Side-chain swaps in an antibody Fv against a DUF2442 protein

The target was a DUF2442 domain-containing protein from Bacteroidota: MNTLKNKKTDIRAKDPIDILVFEKGLRIKKVIIDKELDLIGVILNNGKILESKISHYPKLKNAPEQELEKWQLISKGIGITWENLDEDLSVKGFIHTVAINEMLEHLQSSTNLGRATV

The starting binder was an antibody Fv: VH: QVQLQQSGPRLVRPSQTLSLTCAISGDSISNDFAQWSWIRQSPSRGLEWLGRTHYASGWINDYAVSVKSRITVNPDTSRNQFTLQLNSVTPEDTALYYCARFEIGSRPQEEDIVYWGQGTLVTVSS VL: QSALTQPASVSGSPGQSITISCTGTSSDKVEIILVSWYQQHPDKAPKVLLYEVSKRPSGVSSRFSGSKSGNTASLTISGLQAEDQADYHCSSFSKDKGTVFGGGTKLTVL

Computed backbone of the complex, before any changes:
């Protein structure tokens, strides 16, 4: 829904990731692939690097590295596409996946909470 | 061709602010393919990246942890230049300072390109 | 660990091959796959030789090649020439510290 409808009557908390992407202009500049390390990473336009595992993406996990390297940016880095693999990833979706996986790792390590909860 | 021309004082007293300017020709500082960085070099620490600015929907800065509390990198679109400010300098900030333009390839097989300024030797002493 | 580790110096004779290492921390996988190499002659700014371990920009001789194994990236210079005498720096990105450089390696051509 467009923002004109939201002027007076639609009070919703903004998604922090939407703020980063749509208000602060966070974009993907380059994709990094290393199949030996099971690594898919992105270099963002703020200089930060996010990483995830190739094996987390069903259409990517069995592709040879040569095909994984055929990525292209969509809309100046709003997303990534692999036309050869019929896979698209948005910058928002990638951030969300990385954040969730880091949170799950933190919670799984919570049995060692002596340091993590301080 | 892209050229980076540095200017600024060569001697700065301890506790003062080091201020350097990098003027850009052959490109726009608002080029969203480029990252505009400051890097310094000393015999004791070698090359050390200090920070950068670049344009996206607005200006985005990133600073090295070692100087983050003291550094500002400022773009100036009207003069097509960017500046380094490093506050509260000590003699350990004595170094050869470079500005640099980093261009990260945004497609497979696009190369990374780096242009450097000429360097400015800054001495911090009483 | 903050800095990439390089040998302080290496030497070789014209026509030979030499290798310069750049060792990162084992805990930062991205640090090694983003290694870049710079050549620096006296009183000049560094010039990029390689990026992303092994990729060579236009205009850089194929005598310069790169590889990685484990947490170490390597620059190999084949067919060594007198003009290769210079300092060589590796650089990468550390998730904890941002852009980092190795300490540099002085190459002497004998």
């Amino acid at each position: 829904m467009n923002t004109l409808k939201n002027k007076k009557t639609d009070i919703r908390a903004k998604d922090p990731i939407d703020i980063l992407v749509f208000e602060k202009g966070l974009r993907i500049k380059k994709v990094i692939i290393d199949k030996e390390l099971d690594l898919i990473g992105v270099i963002l336009n703020n200089g930060k690097i996010l990483e995830s595992k190739i094996s987390h993406y069903p259409k990517l996990k069995n592709a040879p590295e040569q095909e994984l390297e055929k990525w292209q940016l969509i809309s100046k880095g709003i997303g990534i596409t692999w036309e050869n693999l019929d896979e698209d990833l948005s910058v928002k979706g990638f951030i969300h996946t990385v954040a969730i996986n880091e949170m799950l790792e933190h919670l799984q390590s919570s049995t060692n909470l002596g340091r993590a909860t301080v | 061709q892209v050229q980076l021309q540095q200017s600024g004082p060569r001697l700065v007293r301890p506790s003062q602010t080091l201020s350097l300017t990098c003027a850009i020709s052959g490109d726009s500082i608002s080029n969203d393919f480029a990252q505009w960085s400051w890097i310094r070099q000393s015999p004791s620490r070698g090359l050390e990246w200090l920070g950068r600015t670049h344009y996206a929907s607005g200006w985005i800065n990133d600073y090295a942890v070692s100087v983050k509390s003291r550094i500002t990198v400022n773009p100036d679109t009207s003069r097509n230049q960017f500046t380094l400010q490093l506050n509260s300098v000590t003699p350990e900030d004595t170094a050869l300072y470079y500005c640099a333009r980093f261009e990260i390839g945004s497609r497979p097989q696009e190369e990374d390109i780096v242009y450097w300024g000429q360097g400015t030797l800054v001495t911090v002493s009483s | 660990q903050s800095a990439l580790t390089q040998p302080a110096s290496v030497s070789g004779s014209p026509g030979q091959s030499i290798t310069i290492s750049c060792t990162g921390t084992s805990s930062d996988k991205v640090e090694i796959i983003l290694v870049s190499w710079y050549q620096q002659h006296p009183d000049k700014a560094p010039k990029v030789l390689l990026y992303e371990v092994s990729k060579r920009p236009s205009g850089v001789s194929s005598r310069f090649s790169g590889s990685k194994s484990g947490n170490t990236a390597s620059l190999t210079i084949s067919g060594l020439q007198a003009e290769d005498q210079a300092d060589y720096h590796c650089s990468s990105f550390s998730k904890d510290k941002g852009t980092v450089f190795g300490g540099g390696t002085k190459l002497t051509v004998l």

The site centred on target strands bearing the hydrophobic Ile32, Leu39 and Ile49, which were covered by VL Val30, Ile33, Leu34 and Phe93. Salt bridges joined target Lys30 to VH Asp112 and VL Glu52, target Asp34 to VL Lys68, and target Glu51 to VL Lys95. CDR-H2 lay against the target loop containing Asn45 and Asn46, while CDR-H3 reached toward target Trp71.

Every structure and binding effect described here was predicted by computation, not measured. Residues are numbered sequentially along each chain. Each step was compared with the current lead, the best design up to that point.

The first step, VL K95R, was predicted to preserve engagement with the target. Lysine at this CDR-L3 position formed a salt bridge with target Glu51, and arginine did the same. Either positive side chain apparently served, and the starting design remained the lead.

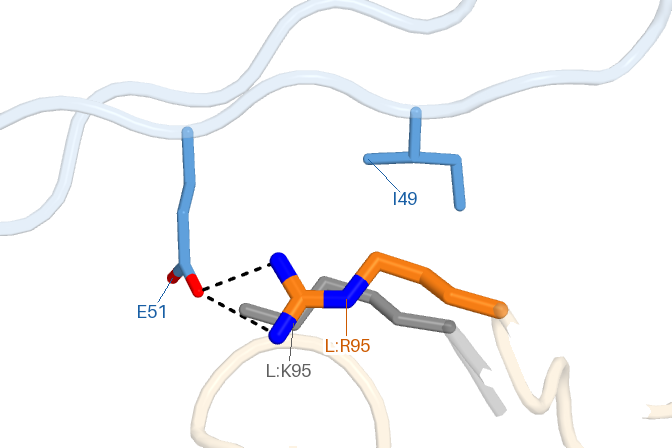
VL K95R is shown beside target Ile49 and Glu51, with the old side chain gray, the new one orange and target residues blue. Throughout, dashed lines are the polar contacts of just the one model drawn; some don't hold up in repeat predictions, and the text doesn't count them.

VH I104L + G105L was evaluated next, and the computed call was neutral. In CDR-H3, Ile104 had rested against target Lys30, which Leu104 only grazed. Position 105 traded a backbone hydrogen bond to Lys30 for packing against target Lys29. VH Asp112 also lost its salt bridge to Lys30, while VH Asp32 gained one to Lys29. These exchanges may have cancelled, and neither swap was kept.

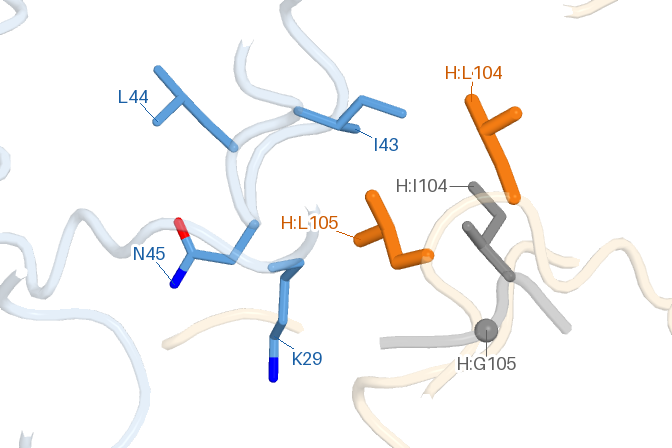
VH I104L + G105L appears with target Lys29, Ile43, Leu44 and Asn45, the old binder overlaid on the new pose.

For VH P108D, the predicted outcome was a loss of affinity. This CDR-H3 proline had nestled against target Glu69, Lys70 and Trp71. The variant could not be placed reliably, so its contacts were unknown. Aspartate plausibly removed both a nonpolar surface and a restraint on the loop, while bringing negative charge near Glu69. Proline stayed.

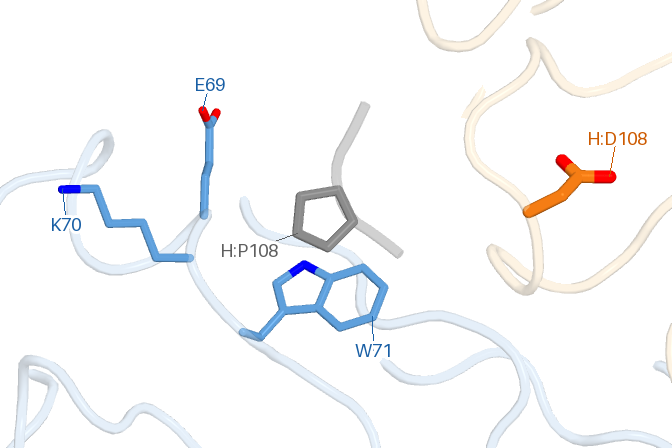
VH P108D is overlaid on the earlier pose beside target Glu69, Lys70 and Trp71.

VL K29N, placed in the current lead, shifted modelled binding unfavorably and was dropped. This CDR-L1 lysine had only brushed target Leu37, and the shorter, neutral asparagine gave no dependable model of the complex. So light a contact did not explain the loss.

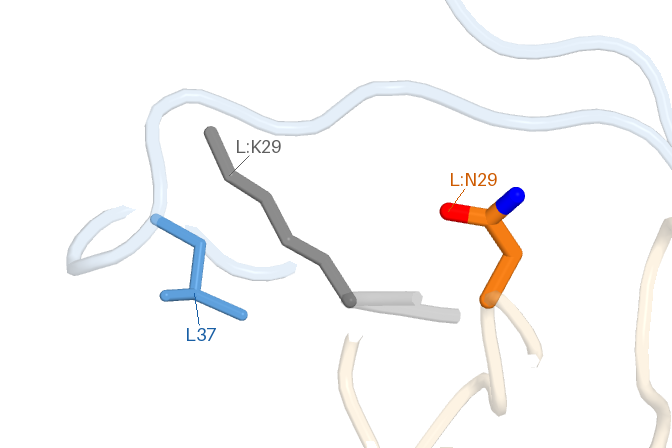
VL K29N is overlaid on the earlier pose beside target Leu37.

Checked in silico, VH S106D looked like a wash. The CDR-H3 serine had lightly touched target Lys29, Trp71 and Leu73, whereas aspartate skimmed only Trp71. VH Asp32 and Phe33 gained contacts with target Lys29, but VH Pro108 left Trp71, VH Asp112 lost its salt bridge, and VL Lys55 approached the like-charged target Lys30. The swap was set aside.

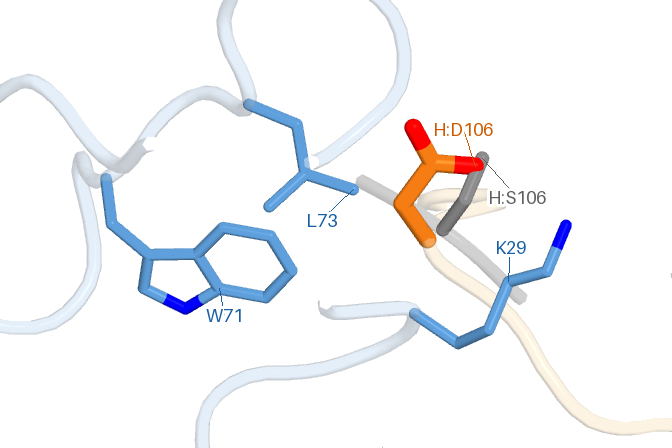
VH S106D is shown with target Lys29, Trp71 and Leu73.

With VH P108E, the binder's engagement was expected to be severely impaired. Proline's fit against target Glu69, Lys70 and Trp71 again gave way to a complex too uncertain to interpret. Both acidic replacements had now fared poorly, suggesting that extra reach could not make up for the missing ring or the added charge. The lead was unchanged.

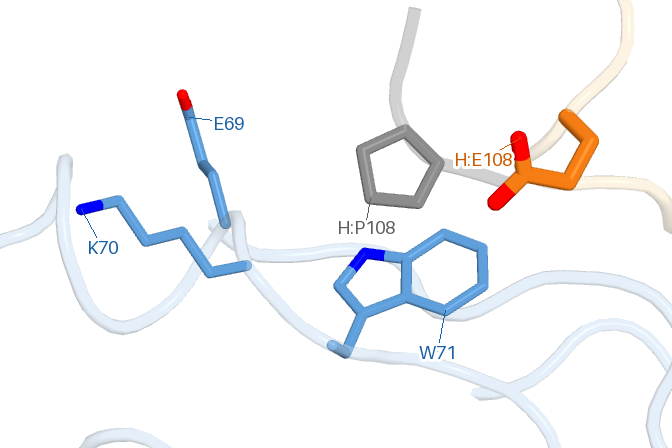
VH P108E is overlaid on the earlier pose beside target Glu69, Lys70 and Trp71.

When VH G105Y was evaluated, the prediction was neutral. Glycine's backbone hydrogen bond to target Lys30 was replaced by glancing contacts with target Lys29 and Lys30. As with leucine earlier, the position seemed to accept bulk without profiting from it, and glycine stayed.

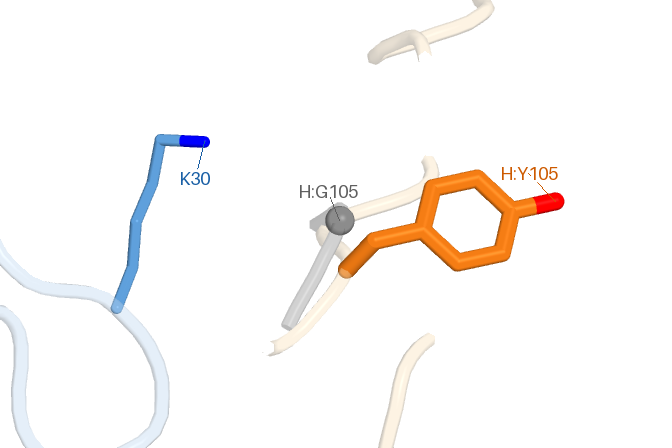
VH G105Y is shown with target Lys30.

For VH R107S, the predicted outcome was a gain of affinity. Arginine and serine at this CDR-H3 position both made only marginal contact with target Trp71, so the contacts offered no explanation. Shedding a long, positive side chain may have suited a loop lying near several target lysines. The variant became the current lead.

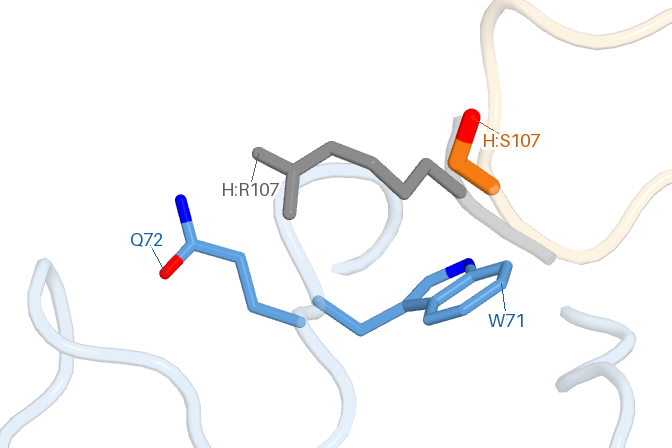
VH R107S is shown with target Trp71 and Gln72.

VH I60L, introduced into that lead, left computed binding about where it was. In CDR-H2, isoleucine had leaned on target Asn46, and leucine reached target Lys24 and Asn45 as well. Meanwhile VH His54 moved its packing from Asn46 to Asn45, and VH Ala56 lost its contact with Asn45. The differently branched side chain seemed merely to redistribute the packing, and it was not kept.

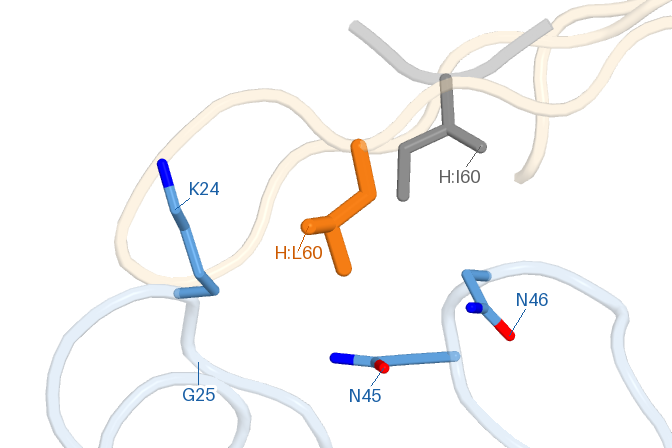
VH I60L is shown with target Lys24, Gly25, Asn45 and Asn46.

Checked computationally, VH H54L looked like a large upgrade. The CDR-H2 histidine had hydrogen-bonded to the backbone of target Asn45 and packed against Asn46. Leucine kept only the packing, and elsewhere VL Val30 lost contact with target Leu39. A polar group must give up water to enter an interface, and histidine's hydrogen bond may not have repaid that cost, although the contacts alone did not account for so large a gain. The swap joined R107S in the lead.

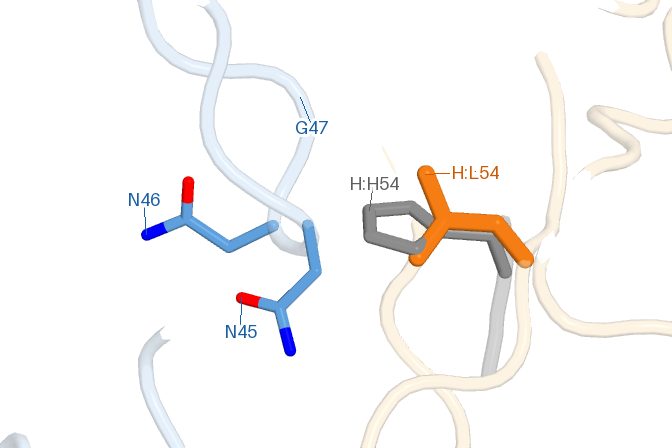
VH H54L is shown with target Asn45, Asn46 and Gly47.

Taking on VH F33G + VL F93L was predicted to enhance engagement. In CDR-H1, position 33 hardly met target Lys29 before or after, and in CDR-L3, leucine sat against target Ile49 as phenylalanine had. Elsewhere, VL Lys29 and Val30 gained packing against target Leu39, and VL Leu34 against target Ile43. VH Asp32 lost its backbone hydrogen bond to target Lys29, and VL Lys68 lost a salt bridge to target Glu36. Smaller residues may have let CDR-L1 settle onto the hydrophobic strands, but neither swap could be credited alone. Both were carried forward.

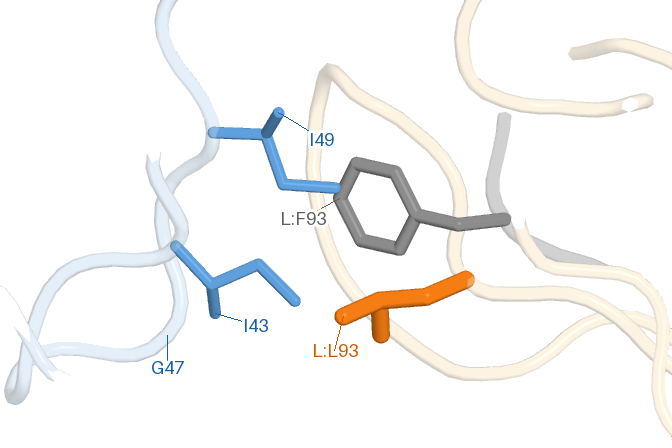
VL F93L is shown with target Ile43, Gly47 and Ile49.

VH G33A was then evaluated, and the computed verdict was neutral. Alanine, like glycine, only skimmed target Lys29, although the neighbouring VH Asp32 regained its backbone hydrogen bond to that residue. A methyl group evidently fitted without adding much, so glycine remained.

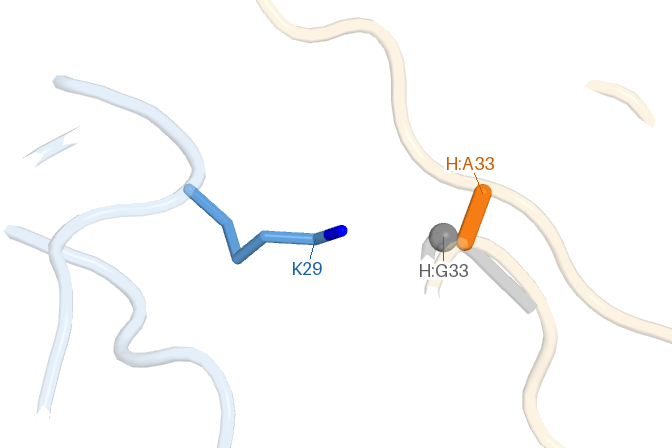
VH G33A is shown with target Lys29.

For VL E52D, the prediction was essentially no change in affinity. Both acids at this CDR-L2 position formed a salt bridge with target Lys30, whose flexible side chain could presumably accommodate a shorter partner. The lead kept glutamate.

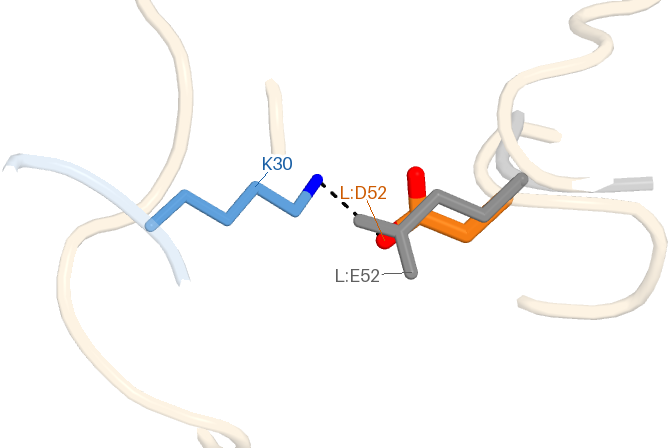
VL E52D is shown with target Lys30.

VH S107I + VL L34I, placed in the current lead, shifted predicted binding sharply for the worse. VH position 107 lost its faint contact with target Trp71. VL Leu34 had spanned target Ile32 and Ile43, but isoleucine reached only Ile32. CDR-H3 also lost Pro108's packing against Trp71, Asp112's salt bridge, and a hydrogen bond that Ser106 by then made to the backbone of target Lys29. A new salt bridge from VH Asp32 to that lysine did not compensate. Isoleucine branches close to the backbone and might have fitted badly at either position. Neither swap was kept.

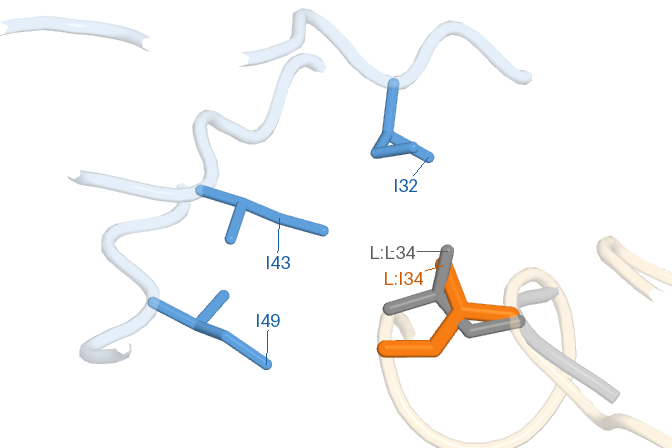
VL L34I is shown with target Ile32, Ile43 and Ile49.

In silico, VH D32I + P108L looked like a large downgrade. In CDR-H1, isoleucine lost aspartate's slight contact with target Lys29. Leu108 merely brushed target Glu69, Lys70 and Trp71, where proline had packed against the tryptophan. VH Ser106 lost its hydrogen bond, while VH Gly105 regained one to target Lys30. Hydrophobicity alone seemed a poor substitute for proline's shape, though D32I could have shared the blame. The pair was discarded.

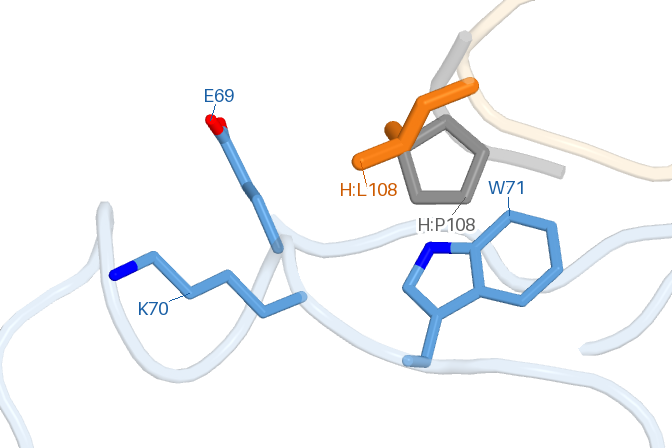
VH P108L is shown with target Glu69, Lys70 and Trp71.

With VH R52A + P108L, engagement was expected to be greatly impaired. Arg52 in CDR-H2 had lightly touched target Asn46 and Gly47, and Pro108 had rested on Trp71, but neither replacement held a lasting contact. VH Ile104 left target Ile43, and VH Ser106 and Asp112 lost their polar contacts. VH Asp32 gained a salt bridge to target Lys29, while VL Lys55 drew near the positive target Lys30. Much of CDR-H3 appeared to have let go, though the effects of the two swaps could not be separated. The lead stood.

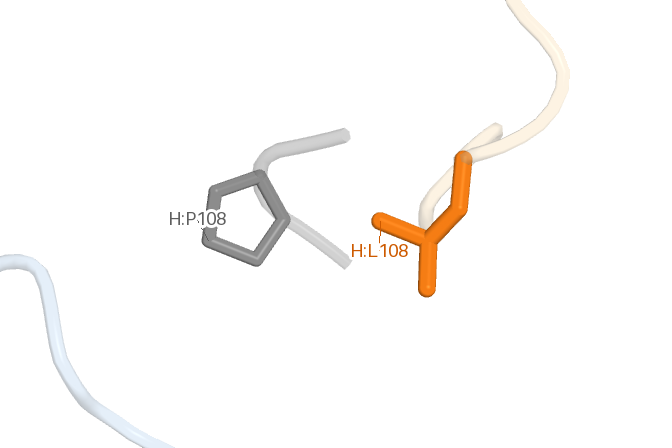
VH P108L is shown with the old binder overlaid on the new pose and no target residue close enough to draw.

The best design overall carried VH F33G + H54L + R107S and VL F93L. Its predicted binding was far better than that of the start, and its interface was modelled with confidence.

Its sequence was: VH: QVQLQQSGPRLVRPSQTLSLTCAISGDSISNDGAQWSWIRQSPSRGLEWLGRTLYASGWINDYAVSVKSRITVNPDTSRNQFTLQLNSVTPEDTALYYCARFEIGSSPQEEDIVYWGQGTLVTVSS VL: QSALTQPASVSGSPGQSITISCTGTSSDKVEIILVSWYQQHPDKAPKVLLYEVSKRPSGVSSRFSGSKSGNTASLTISGLQAEDQADYHCSSLSKDKGTVFGGGTKLTVL

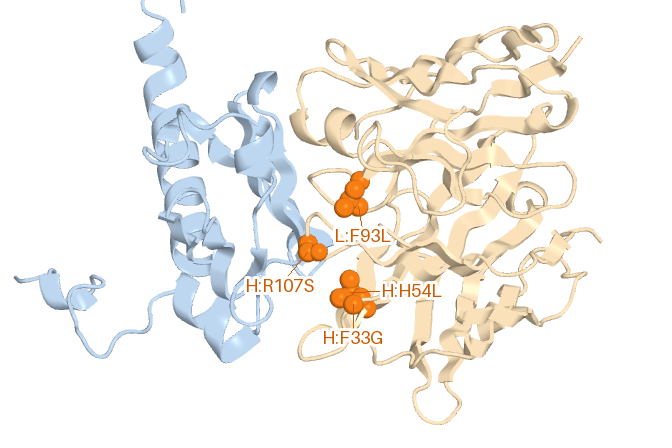
The whole final complex is shown with the target pale blue, the binder pale orange and side chains that differ from the start as orange spheres.

Against this target, the predictions favored aliphatic cover for Ile32, Leu39, Ile43 and Ile49, supplied by VL Val30, Ile33, Leu34 and Leu93 together with VH Ile104. Complementary charges bordered that patch: VH Asp112 and an acid at VL 52 for target Lys30, VL Lys68 for target Asp34, and lysine or arginine at VL 95 for target Glu51. Beside target Asn46, leucine at VH 54 was strongly preferred to histidine. In CDR-H3, the favored arrangement had Ser106 bonded to the backbone of target Lys29, a small serine at 107, and Pro108 against target Trp71.

The predictions argued most consistently against replacing VH Pro108, with the clearest evidence for acids. They also disfavored asparagine at VL 29 and the pairing of isoleucines at VH 107 and VL 34. Added bulk at VH 105 and swaps between like-charged residues were tolerated but brought no expected gain.